The target is the penicillinase repressor from Eubacteriales.

Target sequence: MLNTRELDILNILWNSGVPMTSSDIVNAGRGLSQSTVQAVLRKLLNANLVKVSGITHSGNVLSRQYEPEASSKNIILHQFLEDYRNFSNIISKEELLTSIVKLSEDSEKRKNEIKELKKVLANLEKGE

Starting nanobody, numbered sequentially along its chain: EVQLVESGGGLVQAGGSLRLSCVASGITRPLYFMAWYRQPPGNERDWVATISGDLTFYADSVKGRFTVSRDNAKNTLYLQMNSLEPEDTATYYCWDYYTDIWGQGTLVTVSS

Computed backbone of the complex, before any changes:
């Protein structure tokens, strides 16, 4: 399973929307050292959860630019679901769904999310 | 000491199949997060497949032909390779995410 540092780096990469160097990640991350970021990126690269998408100049130095692979979303979701499975006797799916929808503070966004969730539930009922 | 040992490589005709094994020793936890890579002659090491828990991911070039799996009772990672092509010729390596250890590799040669 991915640890907090690995999840933090993936979160930074997904939120940026643009390729990032290890220095860019250090500057975005809270308390992550250059050596930690580089070690984690090497492991994420080997796991094919990130890719090298380019090379850029940072002053006089060539630096790799990283982007997240789509597989990293699937692994993050799976890890959350494994945690939920361990507590499913305490937290019902109804309670979890309600809490997730309430994370959206904007009432119009919340209405749209409820609409889309109704479509998902209807499709699942068809045996998808 | 942690070791990964690949086996099952060899010479096979195009269209054939091989099953590679990667036996892990010195790992006391269940095998969870592992990958297969390959290095074609004279080229860089390329990602082939990843397994993490129940999830599997494949490079586009092998999707539908290769299947990664594991058997934790045997501490073994597998790569089932079907419909082999000459372009699949490479040394195949397994890699464990948590220990960051690579195997020594097993050679697969696919002849036309």
């Amino acid at each position: 399973m991915l640890n907090t540092r690995e999840l933090d780096i993936l979160n930074i990469l997904w939120n940026s929307g643009v390729p990032m160097t290890s220095s860019d990640i250090v500057n975005a991350g809270r308390g992550l050292s250059q050596s930690t970021v580089q070690a984690v990126l090497r492991k994420l690269l080997n796991a094919n959860l990130v890719k090298v998408s380019g090379i850029t100049h940072s002053g006089n130095v060539l630096s790799r630019q990283y982007e997240p692979e789509a597989s990293s979303k699937n692994i993050i979701l799976h890890q959350f679901l494994e945690d939920y499975r361990n507590f499913s006797n305490i937290i019902s799916k109804e309670e979890l769904l309600t809490s997730i929808v309430k994370l959206s503070e904007d009432s119009e966004k919340r209405k749209n999310e409820i609409k889309e969730l109704k479509k998902v539930l209807a499709n699942l009922e068809k045996g998808e | 000491e942690v070791q990964l040992v690949e086996s099952g490589g060899g010479l096979v005709q195009a269209g054939g199949s091989l099953r590679l094994s990667c036996v892990a020793s010195g790992i006391t936890r269940p095998l969870y997060f592992m990958a297969w890579y390959r290095q074609p002659p004279g080229n860089e090491r390329d990602w082939v497949a990843t397994i993490s828990g129940d999830l599997t991911f494949y490079a586009d070039s092998v999707k539908g032909r290769f299947t990664v799996s594991r058997d934790n009772a045997k501490n073994t990672l597998y790569l089932q390779m079907n419909s082999l092509e000459p372009e699949d010729t490479a040394t195949y390596y397994c890699w464990d995410y948590y220990t960051d250890i690579w195997g020594q590799g097993t050679l697969v040669t696919v002849s036309s």

All structures and outcomes here are computed predictions, not measurements.

What do the binder changes Y32V and S52A do? Y32, in CDR1, touches target M1 and hydrogen-bonds to target E82; S52, in CDR2, rests on target I75.

Result: Predicted affinity increases, and this mutant becomes the baseline. V32 has no steady contact, A52 keeps target I75, and binder D54 now lies near the like-charged target E82. Alanine may suit the nonpolar isoleucine better than serine does, but either change could be responsible.

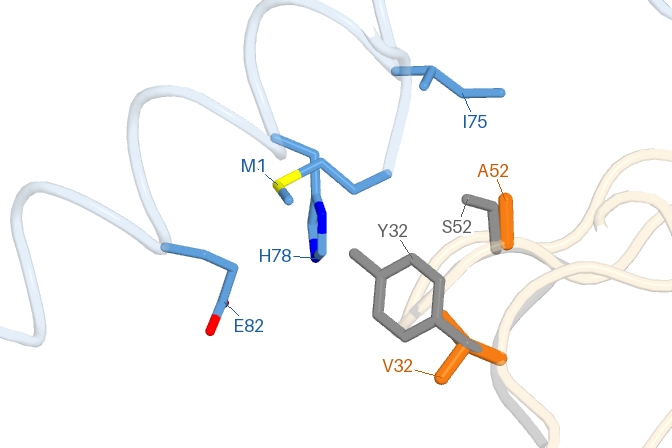
Y32V and S52A near target M1, I75, H78 and E82, with old side chains gray, new ones orange and target residues blue. Throughout, dashed lines are the polar contacts of just the one model drawn; the description keeps to bonds found in a majority of the models.

What if A52L enlarges the side chain on target I75, while Y98D replaces a CDR3 tyrosine that hydrogen-bonds to target M1's backbone?

Result: The mutant is predicted to bind far more weakly, with no reliable pose. Leucine may be too bulky, or the tyrosine may be missed.

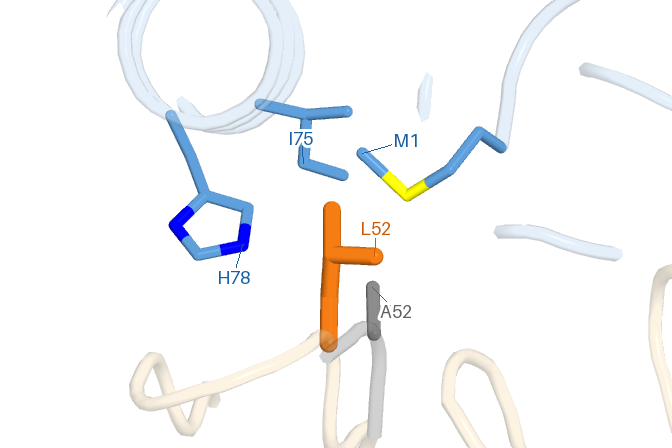
A52L beside target M1, I75 and H78.

How does Y98D fare with F57T, which removes a CDR2 ring lying against target S71, N74 and I75?

Result: Predicted affinity decreases sharply. T57 makes no steady contact, D98 only grazes target M1 and K43, and binder T50 and A52 lose contacts too. Both replacements may be too short.

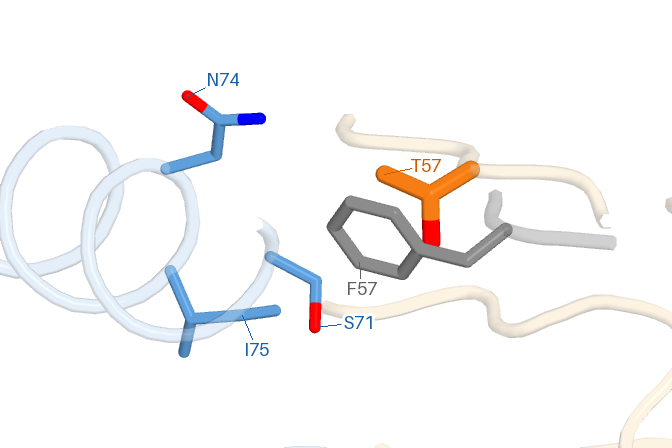
F57T beside target S71, N74 and I75.

What about Y97L with D100T, both in CDR3? Y97 touches target L2, E6, K43 and A47, hydrogen-bonding to E6 and, through its own backbone, K43. D100 forms a salt bridge with target R42.

Result: The pair is predicted to impair binding. Both new residues touch only target K43, so the lost polar bonds and reduced packing are plausible causes.

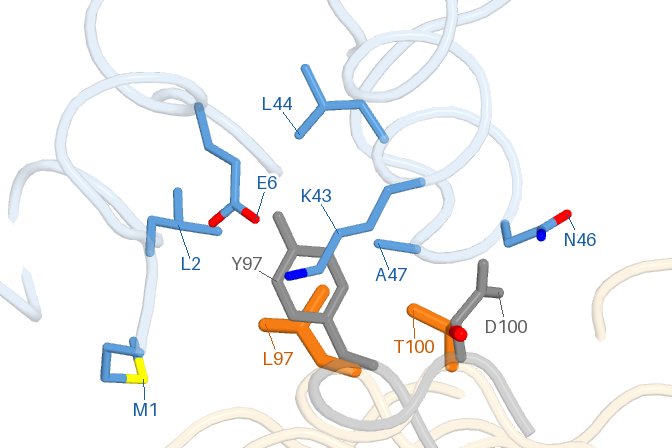
Y97L and D100T near target L2, E6, K43 and A47.

Suppose F57L puts leucine against target S71, N74 and I75, and D100E lengthens the acid paired with target R42. What follows?

Result: The changes are predicted to be harmless but bring no gain, so the baseline stays. L57 keeps the ring's partners, suggesting that nonpolar bulk suffices. E100 touches target K43 and loses the salt bridge, which may be dispensable.

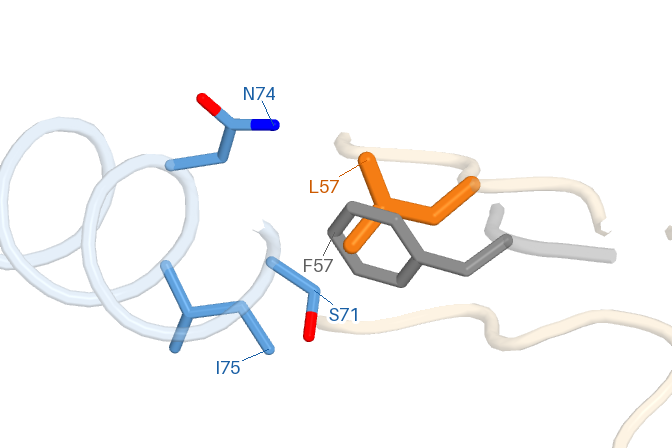
F57L beside target S71, N74 and I75.

What happens when A35D adds a charge in CDR1, where alanine grazes target N46, and D100Y replaces target R42's partner?

Result: This is expected to reduce affinity greatly, and no dependable pose emerges. Burying an acid or fitting a large ring could be costly.

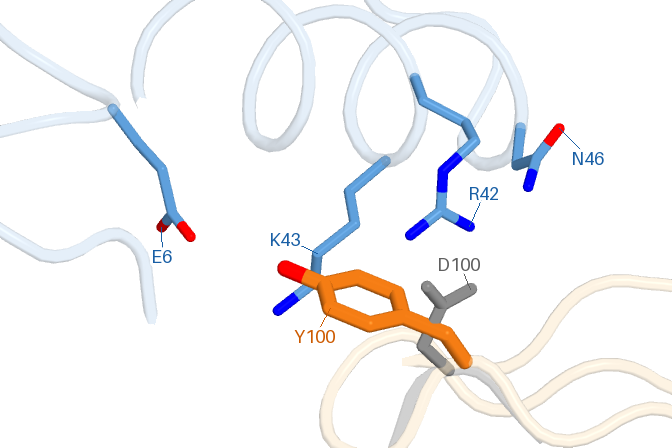
D100Y overlaid on the baseline pose, near target E6, R42, K43 and N46.

In CDR2, L55 lies against target N74, I75 and H78, on the helix that binder F57 also touches. What do L55H and F57P do?

Result: Predicted affinity falls steeply, leaving no trustworthy pose. Histidine is more polar than leucine, and proline may distort the backbone.

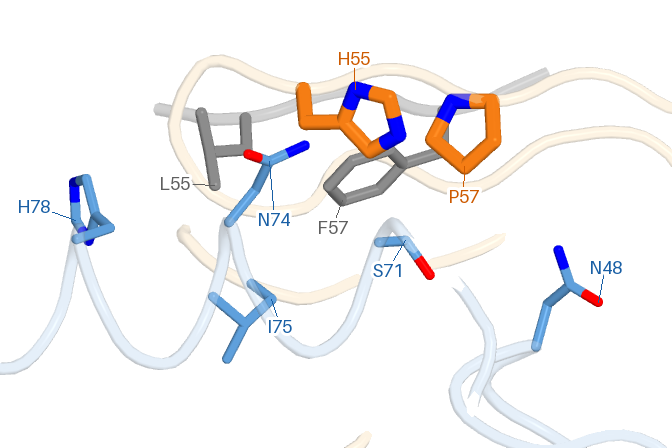
L55H and F57P near target S71, N74, I75 and H78.

How do two amides, Y97N and D100N, compare with the residues bonded to target E6 and R42?

Result: They are predicted to be very harmful, and the binder cannot be placed with confidence. Asparagine probably lacks the tyrosine's reach and packing surface.

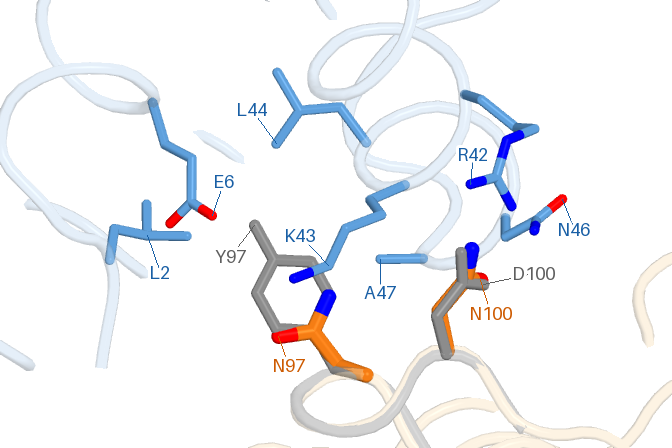
Y97N and D100N overlaid on the baseline pose, near target E6, R42 and K43.

What if D54T removes the CDR2 acid near target E82, while D100Y removes the one paired with target R42?

Result: Much weaker binding is predicted, without a settled pose. Any relief of repulsion may be outweighed by the bulky tyrosine, though neither change is tested alone.

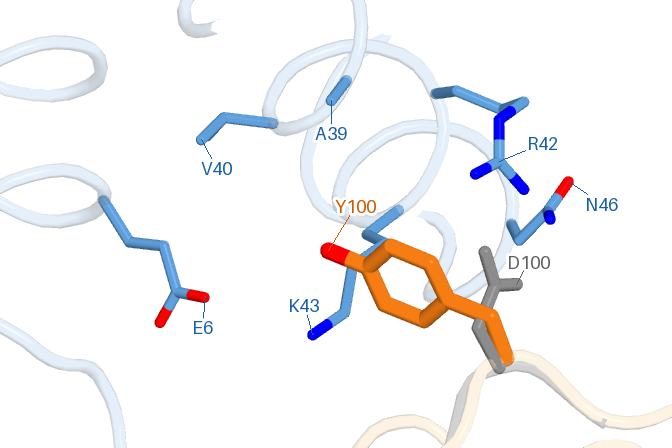
D100Y overlaid on the baseline pose, near target R42, K43 and N46.

W95, in CDR3, rests against target K43, N46 and A47. What comes of W95L together with L55S, at the contact with target N74, I75 and H78?

Result: The pair is predicted to impair binding severely, and no reliable pose is found. Both changes shrink nonpolar surfaces, which probably weakens packing.

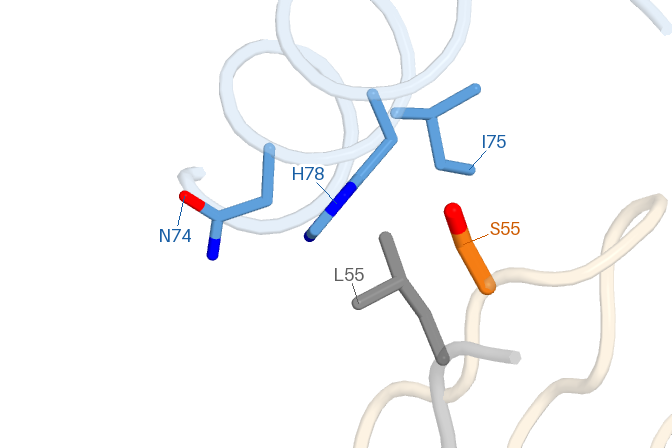
L55S beside target N74, I75 and H78.

What about G53E, where a CDR2 glycine skims target H78, with Y97I, at the contact with target L2, E6, K43 and A47?

Result: Predicted affinity decreases greatly, and the pose is uncertain. Isoleucine's side chain cannot hydrogen-bond to target E6, and glutamate may be too large or too charged for its site.

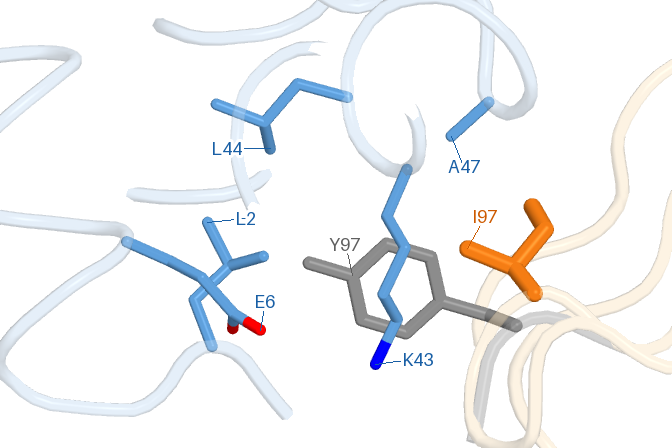
Y97I overlaid on the baseline pose, near target L2, E6, K43 and A47.

What if G53A adds a methyl group near target H78, and L55I reshapes the side chain on target N74, I75 and H78?

Result: The mutant is predicted to bind more tightly and becomes the baseline. A53 nestles against target M1 and H78, I55 keeps leucine's partners, and binder F57 trades target N74 for L49. Snugger packing is a likely reason, though the credit cannot be divided.

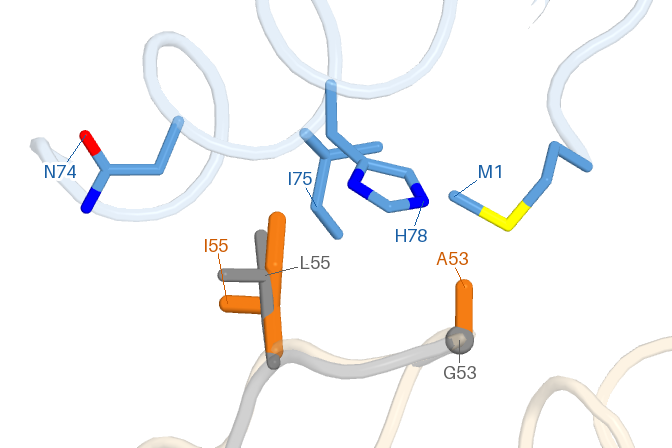
G53A and L55I near target M1, N74, I75 and H78.

Binder V32 and A35 only brush target M1 and N46, respectively. How do V32I and A35N fare?

Result: They are expected to reduce affinity. I32 still only brushes target M1. N35 hydrogen-bonds to the backbone of target N46 and A47, while binder T50 loses its bond to A47. The new bonds may not repay the cost of burying an amide.

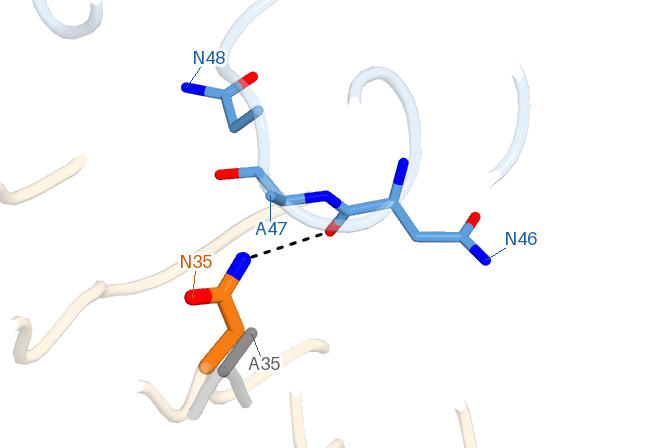
A35N beside target N46, A47 and N48.

Binder A52 now touches target M1 and I75, and Y98 still bonds to that methionine's backbone. What do A52L and Y98K do?

Result: A large drop in affinity is predicted. L52 additionally reaches target L2, but binder A53 loses target M1. K98 gives up the M1 bond, and its backbone bonds to target K43. Crowding, the missing tyrosine or both may be responsible.

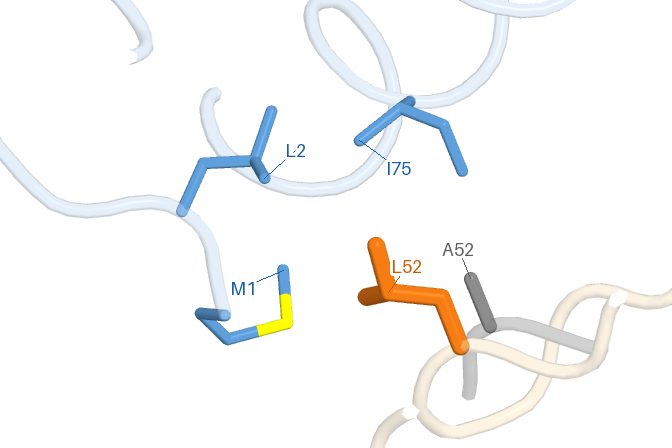
A52L beside target M1, L2 and I75.

What happens with V32F, at the faint contact with target M1, and T50I, which replaces the CDR2 threonine bonded to target A47's backbone?

Result: The changes are predicted to be strongly harmful. F32 rests on target M1 and I50 on target A47 and N48, but the hydrogen bond is gone, and binder A52 and A53 lose contacts. The added bulk may push CDR2 away.

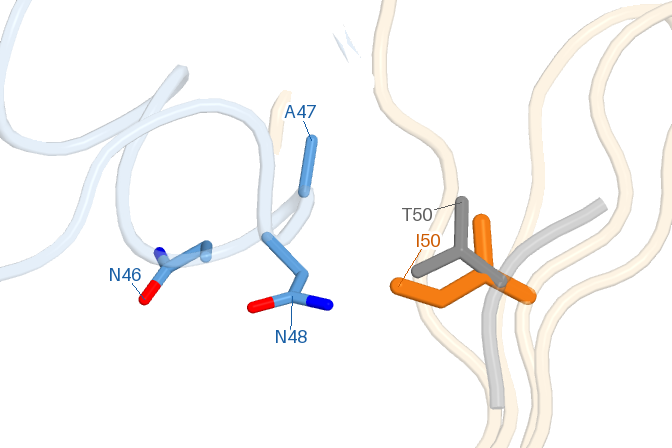
T50I beside target N46, A47 and N48.

What if Y97K offers target E6 a positive charge in place of a hydrogen-bonding ring, and Y98F removes the hydroxyl from the tyrosine bonded to target M1?

Result: Binding is predicted to be far weaker, with no credible pose. Lysine may not replace the ring's packing, and phenylalanine's side chain cannot donate a hydrogen bond.

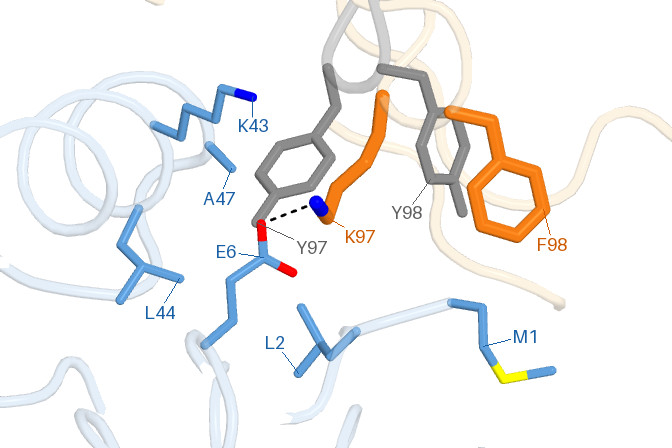
Y97K and Y98F near target M1, L2, E6 and K43.

The best design carries Y32V, S52A, G53A and L55I. It is predicted to bind much more tightly than the starting nanobody, with moderate confidence in the modelled interface.

Final sequence: EVQLVESGGGLVQAGGSLRLSCVASGITRPLVFMAWYRQPPGNERDWVATIAADITFYADSVKGRFTVSRDNAKNTLYLQMNSLEPEDTATYYCWDYYTDIWGQGTLVTVSS

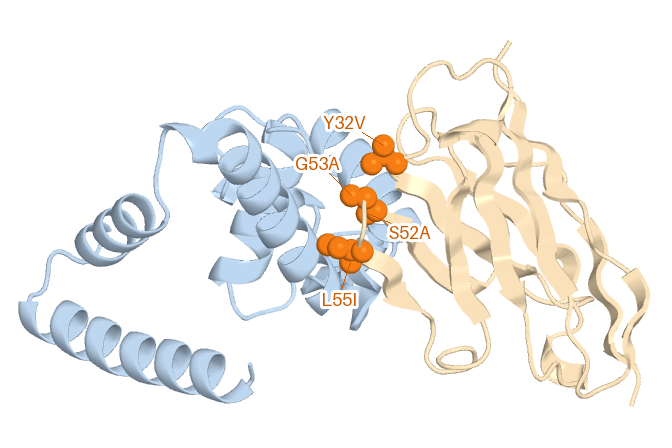
The final complex, with the target pale blue, the binder pale orange and the changed side chains as orange spheres.

The predictions favor a closely fitting, largely nonpolar CDR2 against target M1 and the helix bearing I75 and H78: alanines at binder positions 52 and 53, isoleucine at 55, and phenylalanine or perhaps leucine at 57. In CDR3, they favor W95 against target K43, N46 and A47, and tyrosines at 97 and 98 bonding to target E6 and M1. Binder Y37 and T50 supply hydroxyls to the backbone of target N46 and A47, with binder F33 and W47 packing nearby. Either acid appears acceptable at binder position 100.

Because the changes came in pairs, the warnings are tentative. The predictions disfavor extra bulk at binder positions 32, 50 and 52, polar residues at 35 and 55, threonine or proline at 57, and loss of the aromatic residues at 95, 97 and 98.